# Fitting a minibinder to a polyketide synthase carrier domain

One serine stands out in this binding site: it sits in the Asp-Ser-Leu motif where carrier domains typically attach their phosphopantetheine arm. Next to it lies a patch of leucines flanked by charged side chains. The target is the carrier domain of polyketide synthase 1 from Metarhizium acridum, and the binder is a helical protein of 70 residues.

Target sequence: RDPMQALFKIVSEEIGIPSASVQNDLVFADYGVDSLLSLSISGRLREELDLDVESSVFETCATLADLATHLGFDT

Starting binder: SRRLLEEVARVFRGMSEEEMAESIRRYLERRRHIALVRALAEAVREEFDVGNPVVAEALALLEEVIRESQ

Modelled complex:
């Protein structure tokens, strides 16, 4: 329901950390977000949150805060 | 779906056979989003030579995951 909360849940599940450990300053590259994980996350964002994103968004968004801003979420 | 397959194909065109196979092995150690697993298998068949043993092994891993999901 809360899209920011749902975003954090998807990211935490894909990178394998507890959702409580997910913060706005999370740097994707530090947690192993490579090409395939980017595809997995963006695919889930499209399917589960109905967001129009491509995996290339991780090339321009280094942190979770960057991604949230790109998606139009308040942070 | 077709959008996901197209995205995977673009990513794979930037990879060698060895890079592709290693990326798949790394991904399969984590969560397995079945839609991505299916797209990976289809893209492997389309973008690489399945006669190459490295490619054949990577494809076999993906197909086993698909079979287990059924």
């Amino acid at each position: 329901r809360d899209p920011m909360q749902a975003l954090f849940k998807i990211v935490s599940e894909e990178i394998g950390i507890p959702s409580a450990s997910v913060q706005n300053d999370l740097v994707f590259a530090d947690y192993g977000v490579d090409s395939l994980l980017s595809l997995s996350i963006s695919g889930r964002l499209r399917e589960e949150l109905d967001l129009d994103v491509e995996s290339s968004v991780f090339e321009t968004c280094a942190t979770l805060a960057d991604l949230a801003t790109h998606l139009g979420f308040d942070t | 779906s077709r959008r996901l397959l197209e995205e995977v194909a673009r990513v794979f065109r930037g990879m060698s056979e060895e890079e592709m196979a290693e990326s798949i092995r790394r991904y399969l150690e984590r969560r397995r989003h079945i839609a991505l697993v299916r797209a990976l298998a289809e893209a492997v068949r389309e973008e690489f030579d399945v006669g190459n043993p490295v490619v054949a092994e990577a494809l076999a891993l993906l197909e086993e995951v698909i079979r287990e999901s059924q």

Each round makes one or two substitutions in the current lead, the best design so far. All structures and outcomes here come from computation, with none measured by experiment.

## The charged borders of the leucine patch

Round 1 makes A35R in binder helix 3, where the alanine only grazes target E47. Does A35R weaken predicted binding?

Result: Yes, it does, and the starting design remains the current lead. R35 forms a salt bridge with target E47, so the contacts do not explain the loss. An extra ion pair need not improve an interface.

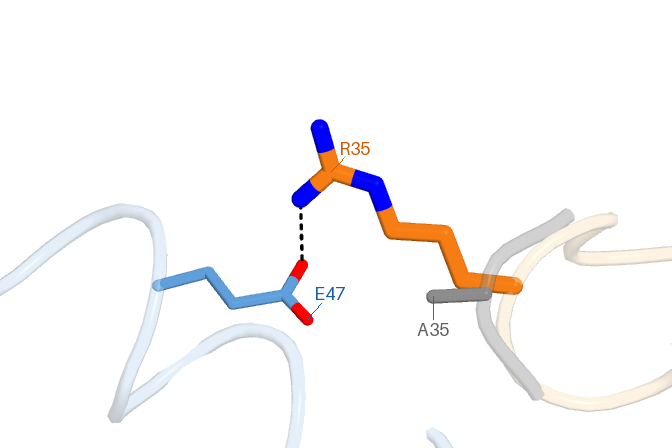
A35R beside target E47, with the old side chain in gray, the new one in orange and the target in blue. The close-ups each come from a single predicted structure, whose polar contacts are dashed; the text goes by what most predictions agree on, which may be fewer bonds.

Round 2 pairs E7D with R10K in binder helix 1. E7 lies against target L39 and E54, forms a salt bridge with target R46 and hydrogen-bonds to the backbone of target S55. R10 just brushes target E54. Is this variant predicted to bind more tightly or more loosely?

Result: Far more loosely, and both substitutions are dropped. No reliable bound arrangement emerges. The shorter aspartate may fall short of target R46, although either change could be responsible.

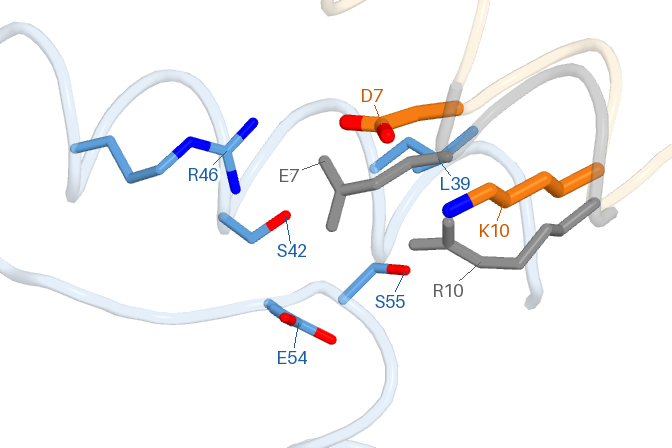
E7D and R10K with target L39, S42, R46, E54 and S55.

Round 3 makes R26E in binder helix 2, where the arginine forms a salt bridge with target D34. Would one anticipate weaker binding?

Result: Yes, much weaker binding is predicted, so R26 stays. The binder can no longer be placed with confidence, probably because an attraction has become a repulsion between two acids.

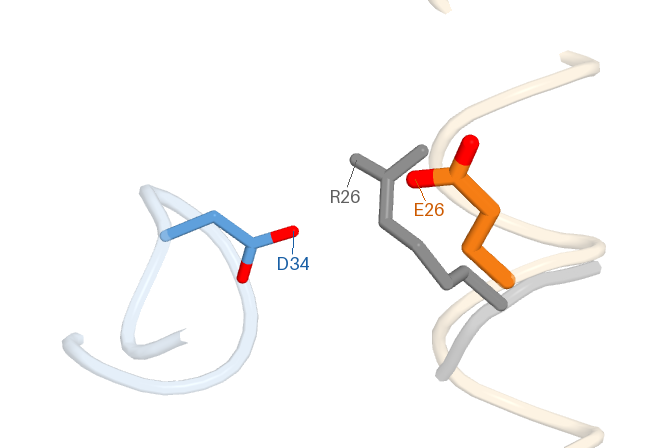
R26E beside target D34.

## The leucine patch and its neighbors

Round 4 combines I24V in binder helix 2 with L36F in helix 3. I24 makes only glancing contact with target L36, while the binder's own L36 rests on target L39 and S40. Does the variant lose or gain predicted affinity?

Result: It gains, and becomes the current lead. V24 still only skims the target, but F36 spans target L36, L39 and S40. Elsewhere, binder E7 loses its hydrogen bond to target S55, and binder Y27 loses its packing against target L36 and its hydrogen bond to target S40. Broader hydrophobic coverage by the ring plausibly outweighs these losses, though neither substitution is tested alone.

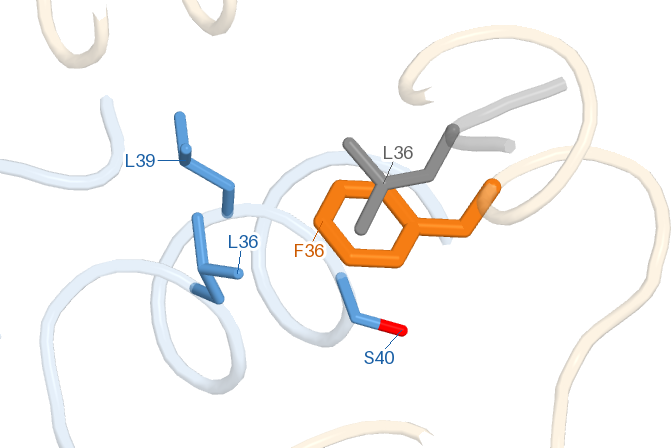
Binder L36F with target L36, L39 and S40.

Round 5 makes Y27K in binder helix 2, where the tyrosine now leans on target L37. Would this variant be expected to bind less well?

Result: Yes, far less well, and Y27 is kept. The modelled complex has no dependable arrangement. A charged, flexible lysine is probably a poor replacement for a ring beside a leucine.

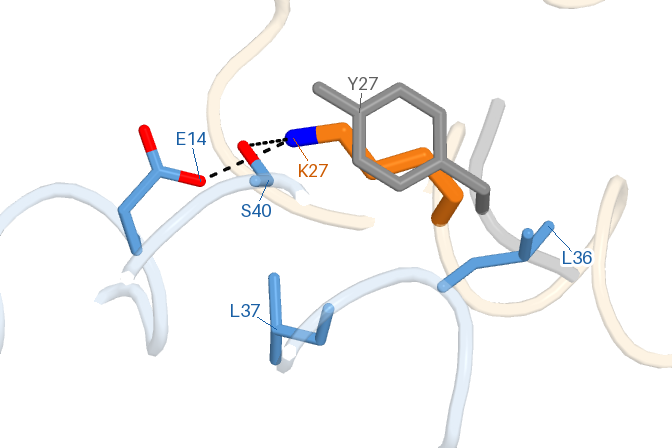
Y27K with target E14, L36, L37 and S40.

Round 6 couples M15V, in a binder loop, with R26S. M15 scarcely reaches target S35, the motif serine, while R26 pairs with target D34. Do these substitutions help or harm predicted binding?

Result: They harm it greatly and are discarded. Neither new side chain keeps a consistent contact with the target. Losing the salt bridge is the likely cause, in line with round 3, but M15V may contribute.

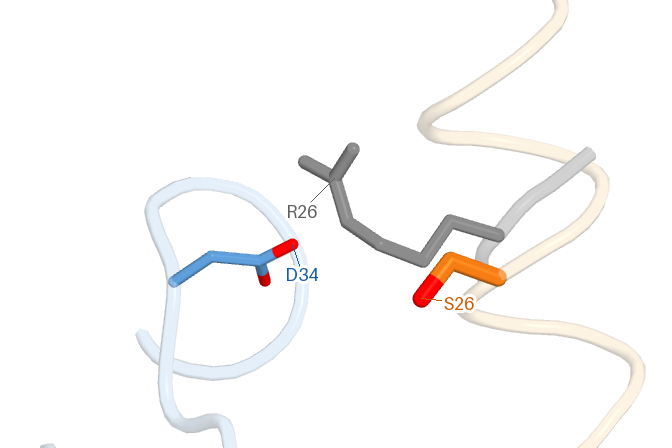
R26S beside target D34.

## Helix 1 and the ring on helix 2

Round 7 makes R3Y in binder helix 1. R3 lies against target R46 despite their like charges, forms a salt bridge with target D52 and hydrogen-bonds to the backbone of target V53. Does R3Y weaken predicted binding?

Result: Yes, severely, so R3 stays. Tyrosine retains only the packing against target R46, and binder E7 loses its salt bridge to that residue. This acidic stretch of the target seems to need a positive partner.

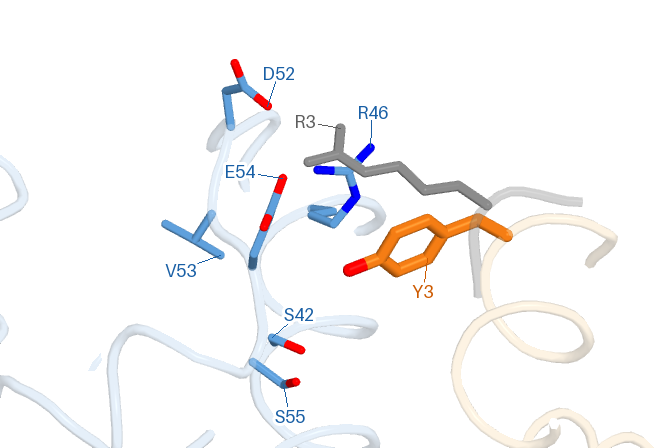
R3Y with target R46, D52, V53 and E54.

Round 8 tries Y27Q, replacing the binder ring that rests on target L37 with a neutral amide. Is the modelled binding tighter or looser?

Result: Much looser, and the current lead stands. Q27 contacts target L36 instead. Binder L4 and V11 pick up contacts, but binder S23 loses target L36 and binder F36 loses target L39. Together with Y27K, this suggests that a flexible polar side chain, charged or not, cannot supply the ring's packing.

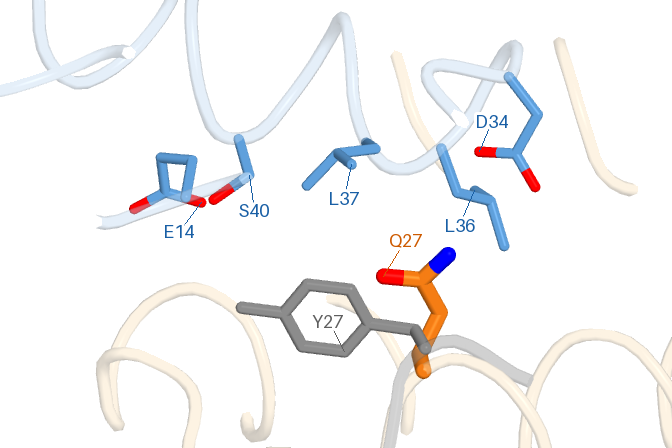
Y27Q with target E14, D34, L36, L37 and S40.

## Around the loop between helices 2 and 3

Round 9 makes H33N in this binder loop, where the histidine sits against target R44. Would one anticipate weaker binding?

Result: No, stronger binding is predicted, and H33N joins the current lead. N33 touches target E14, S40 and R44 only lightly. A smaller polar residue may fit this charged edge more comfortably, but the contacts offer no clear explanation.

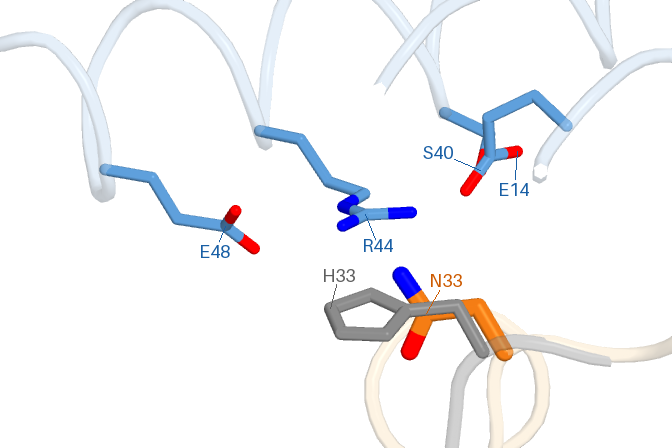
H33N with target E14, S40, R44 and E48.

Round 10 makes E29R in binder helix 2, where the glutamate has no lasting contact with the target. Does the variant lose or gain predicted affinity?

Result: It gains, and E29R is carried forward. R29 has no consistent partner on the target either, so direct contacts cannot account for this. One possibility is longer-range attraction to a target that is acidic overall.

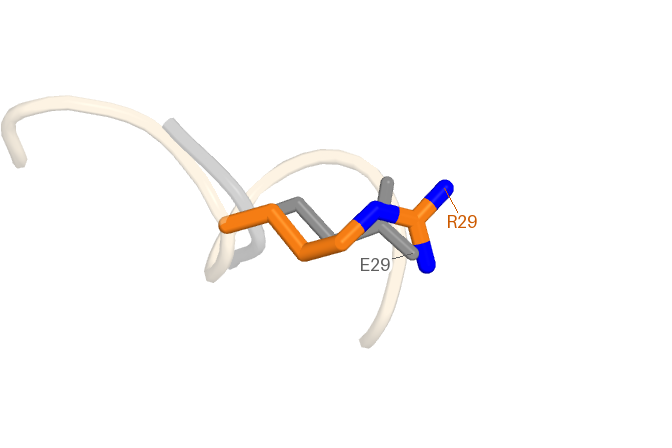
E29R, with no target residue near enough to be drawn.

## The helical faces around target L36 and L39

Round 11 combines S23Y in binder helix 2 with F36K in helix 3. S23 touches target L36, and F36 covers target L36, L39 and S40. Would this variant be expected to bind less well?

Result: Yes, far less well, and neither substitution is kept. No trustworthy placement of the binder emerges. Burying a lysine among leucines is probably costly, and the tyrosine may crowd its site, but the two effects cannot be separated.

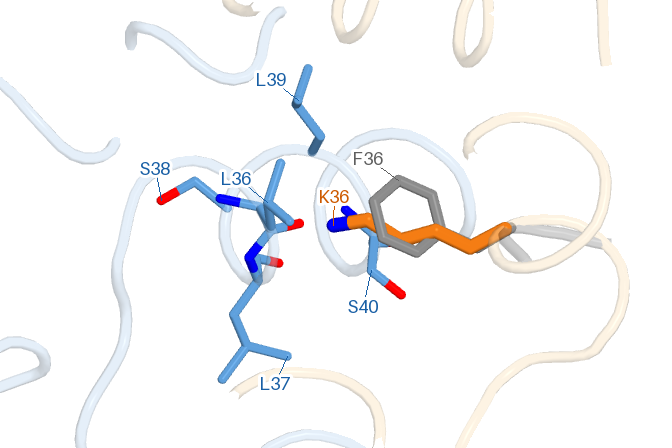
F36K, laid onto the earlier design's pose, with target L36, L37, S38, L39 and S40.

Round 12 makes L4R in binder helix 1, where the leucine lightly brushes target L39 and R46. Does it help or harm predicted binding?

Result: It harms it, so L4 stays. R4 lies against target G43 and forms a salt bridge with target E47, while binder R3 loses its bridge to target D52. The new pairing may be worth less than the one lost.

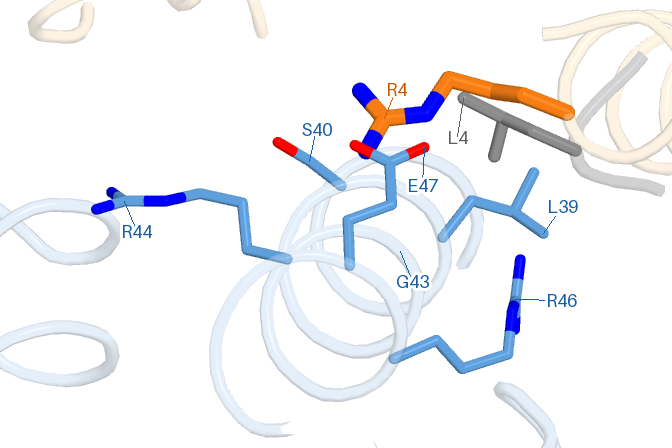
L4R with target L39, G43, R46 and E47.

Round 13 makes V11T further along binder helix 1, where the valine meets target L39. Does V11T weaken predicted binding?

Result: No, it looks essentially unaffected, and the current lead keeps V11. T11 still meets target L39, and binder F12 gains contact with target L36. Threonine's branched shape resembles valine's, which probably preserves the fit.

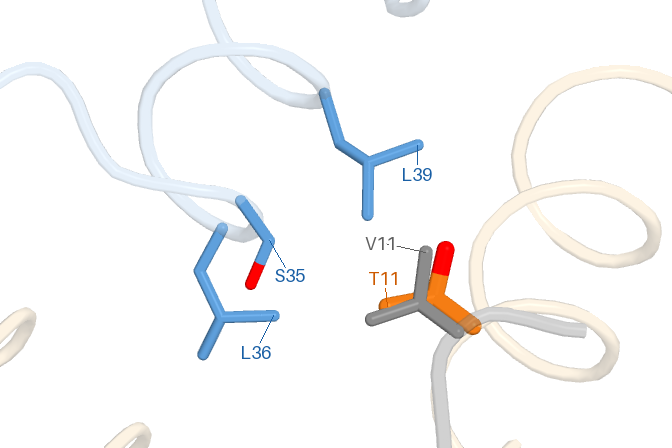
V11T with target S35, L36 and L39.

## Backbone contacts and the flanks of the site

Round 14 makes R30Y in the loop after binder helix 2. R30 hydrogen-bonds to the backbone of target I15, Y31 and G32 and rests against target L37. Is this variant predicted to bind more tightly or more loosely?

Result: More loosely, and R30 is retained. Y30 finds no stable hold on the target. Binder R3, F12 and Y27 gain contacts with target E54, L36 and S40, respectively, but these apparently cannot replace an arginine that donates hydrogen bonds to several backbone carbonyls at once.

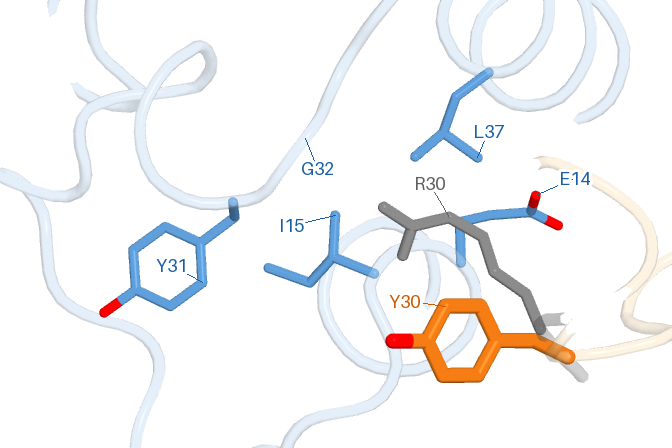
R30Y with target E14, I15, Y31, G32 and L37.

Round 15 tries R3K, changing the binder arginine that contacts target R46, D52 and the backbone of V53. Would one anticipate weaker binding?

Result: No, comparable binding is predicted, and the current lead keeps R3. K3 still lies against target R46 but makes its salt bridge with target E54. Binder E7 regains packing against target E54 and its hydrogen bond to the backbone of target S55. Set beside R3Y, this suggests that a long, positive side chain matters more than which acid it meets.

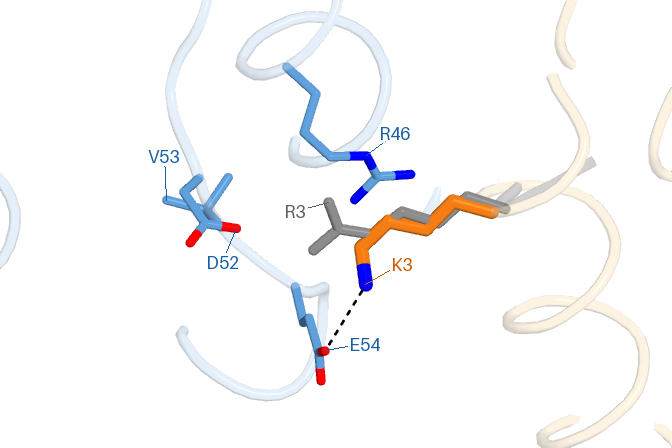
R3K with target R46, D52, V53 and E54.

Round 16 pairs E7M in binder helix 1 with L40A in helix 3. E7 touches target L39 and bridges to target R46, close to the like-charged target E54, while L40 rests on target L36. Does the variant lose or gain predicted affinity?

Result: It loses a great deal and is set aside. M7 keeps contact with target L39 but cannot form the salt bridge, and A40 no longer holds the target. The binder shifts, making new contacts through F12, S23 and R26, while its R3 lets go of target R46 and D52. The missing charge, the missing hydrophobic bulk or both could be responsible.

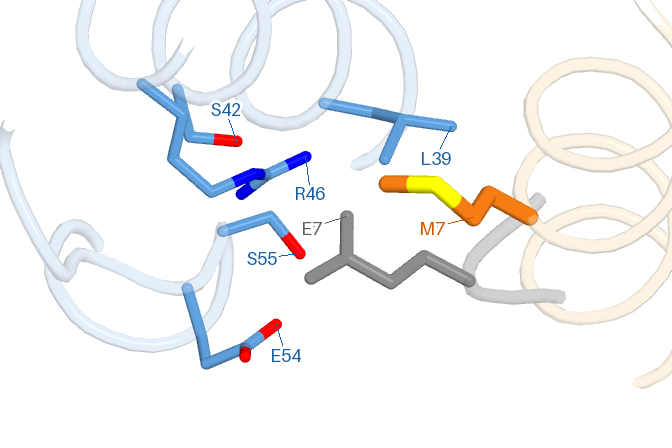
E7M with target L39, S42, R46, E54 and S55.

## The whole interface

The best design is the one from round 10, carrying I24V, E29R, H33N and L36F. It is predicted to bind far better than the starting binder, and its interface is modelled with confidence.

Final binder: SRRLLEEVARVFRGMSEEEMAESVRRYLRRRRNIAFVRALAEAVREEFDVGNPVVAEALALLEEVIRESQ

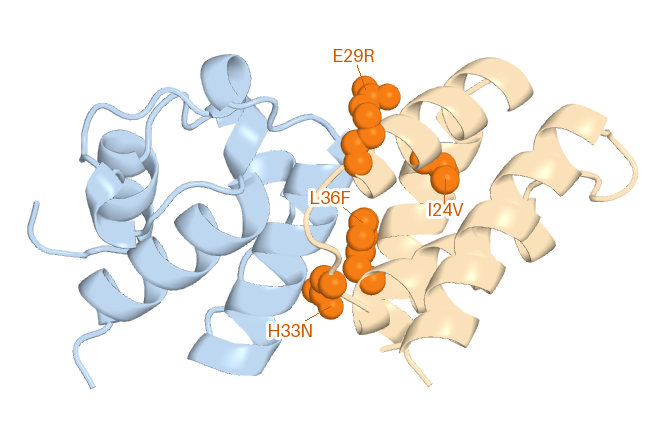
The final complex, with the target in pale blue, the binder in pale orange and the side chains that differ from the start as orange spheres.

The predictions favor a hydrophobic cover over target L36, L37 and L39. The binder supplies it with aromatic rings at positions 27 and 36, supported by V8, V11, L40 and the small S23. Threonine serves about as well at position 11.

Around that center, they favor arginine or lysine at binder position 3 for target D52 or E54, arginine at 26 for target D34, and arginine at 30 for the target backbone. Glutamate at binder position 7, facing target R46, also looks worth keeping, though it is only ever changed alongside another residue. At the binder's edge, asparagine at 33 and arginine at 29 are preferred for less certain reasons.

The predictions argue against putting flexible polar side chains in place of the aromatic rings, removing the charges that anchor the flanks, and adding arginines that reach target E47. Both variants that gain that salt bridge are predicted to bind less well.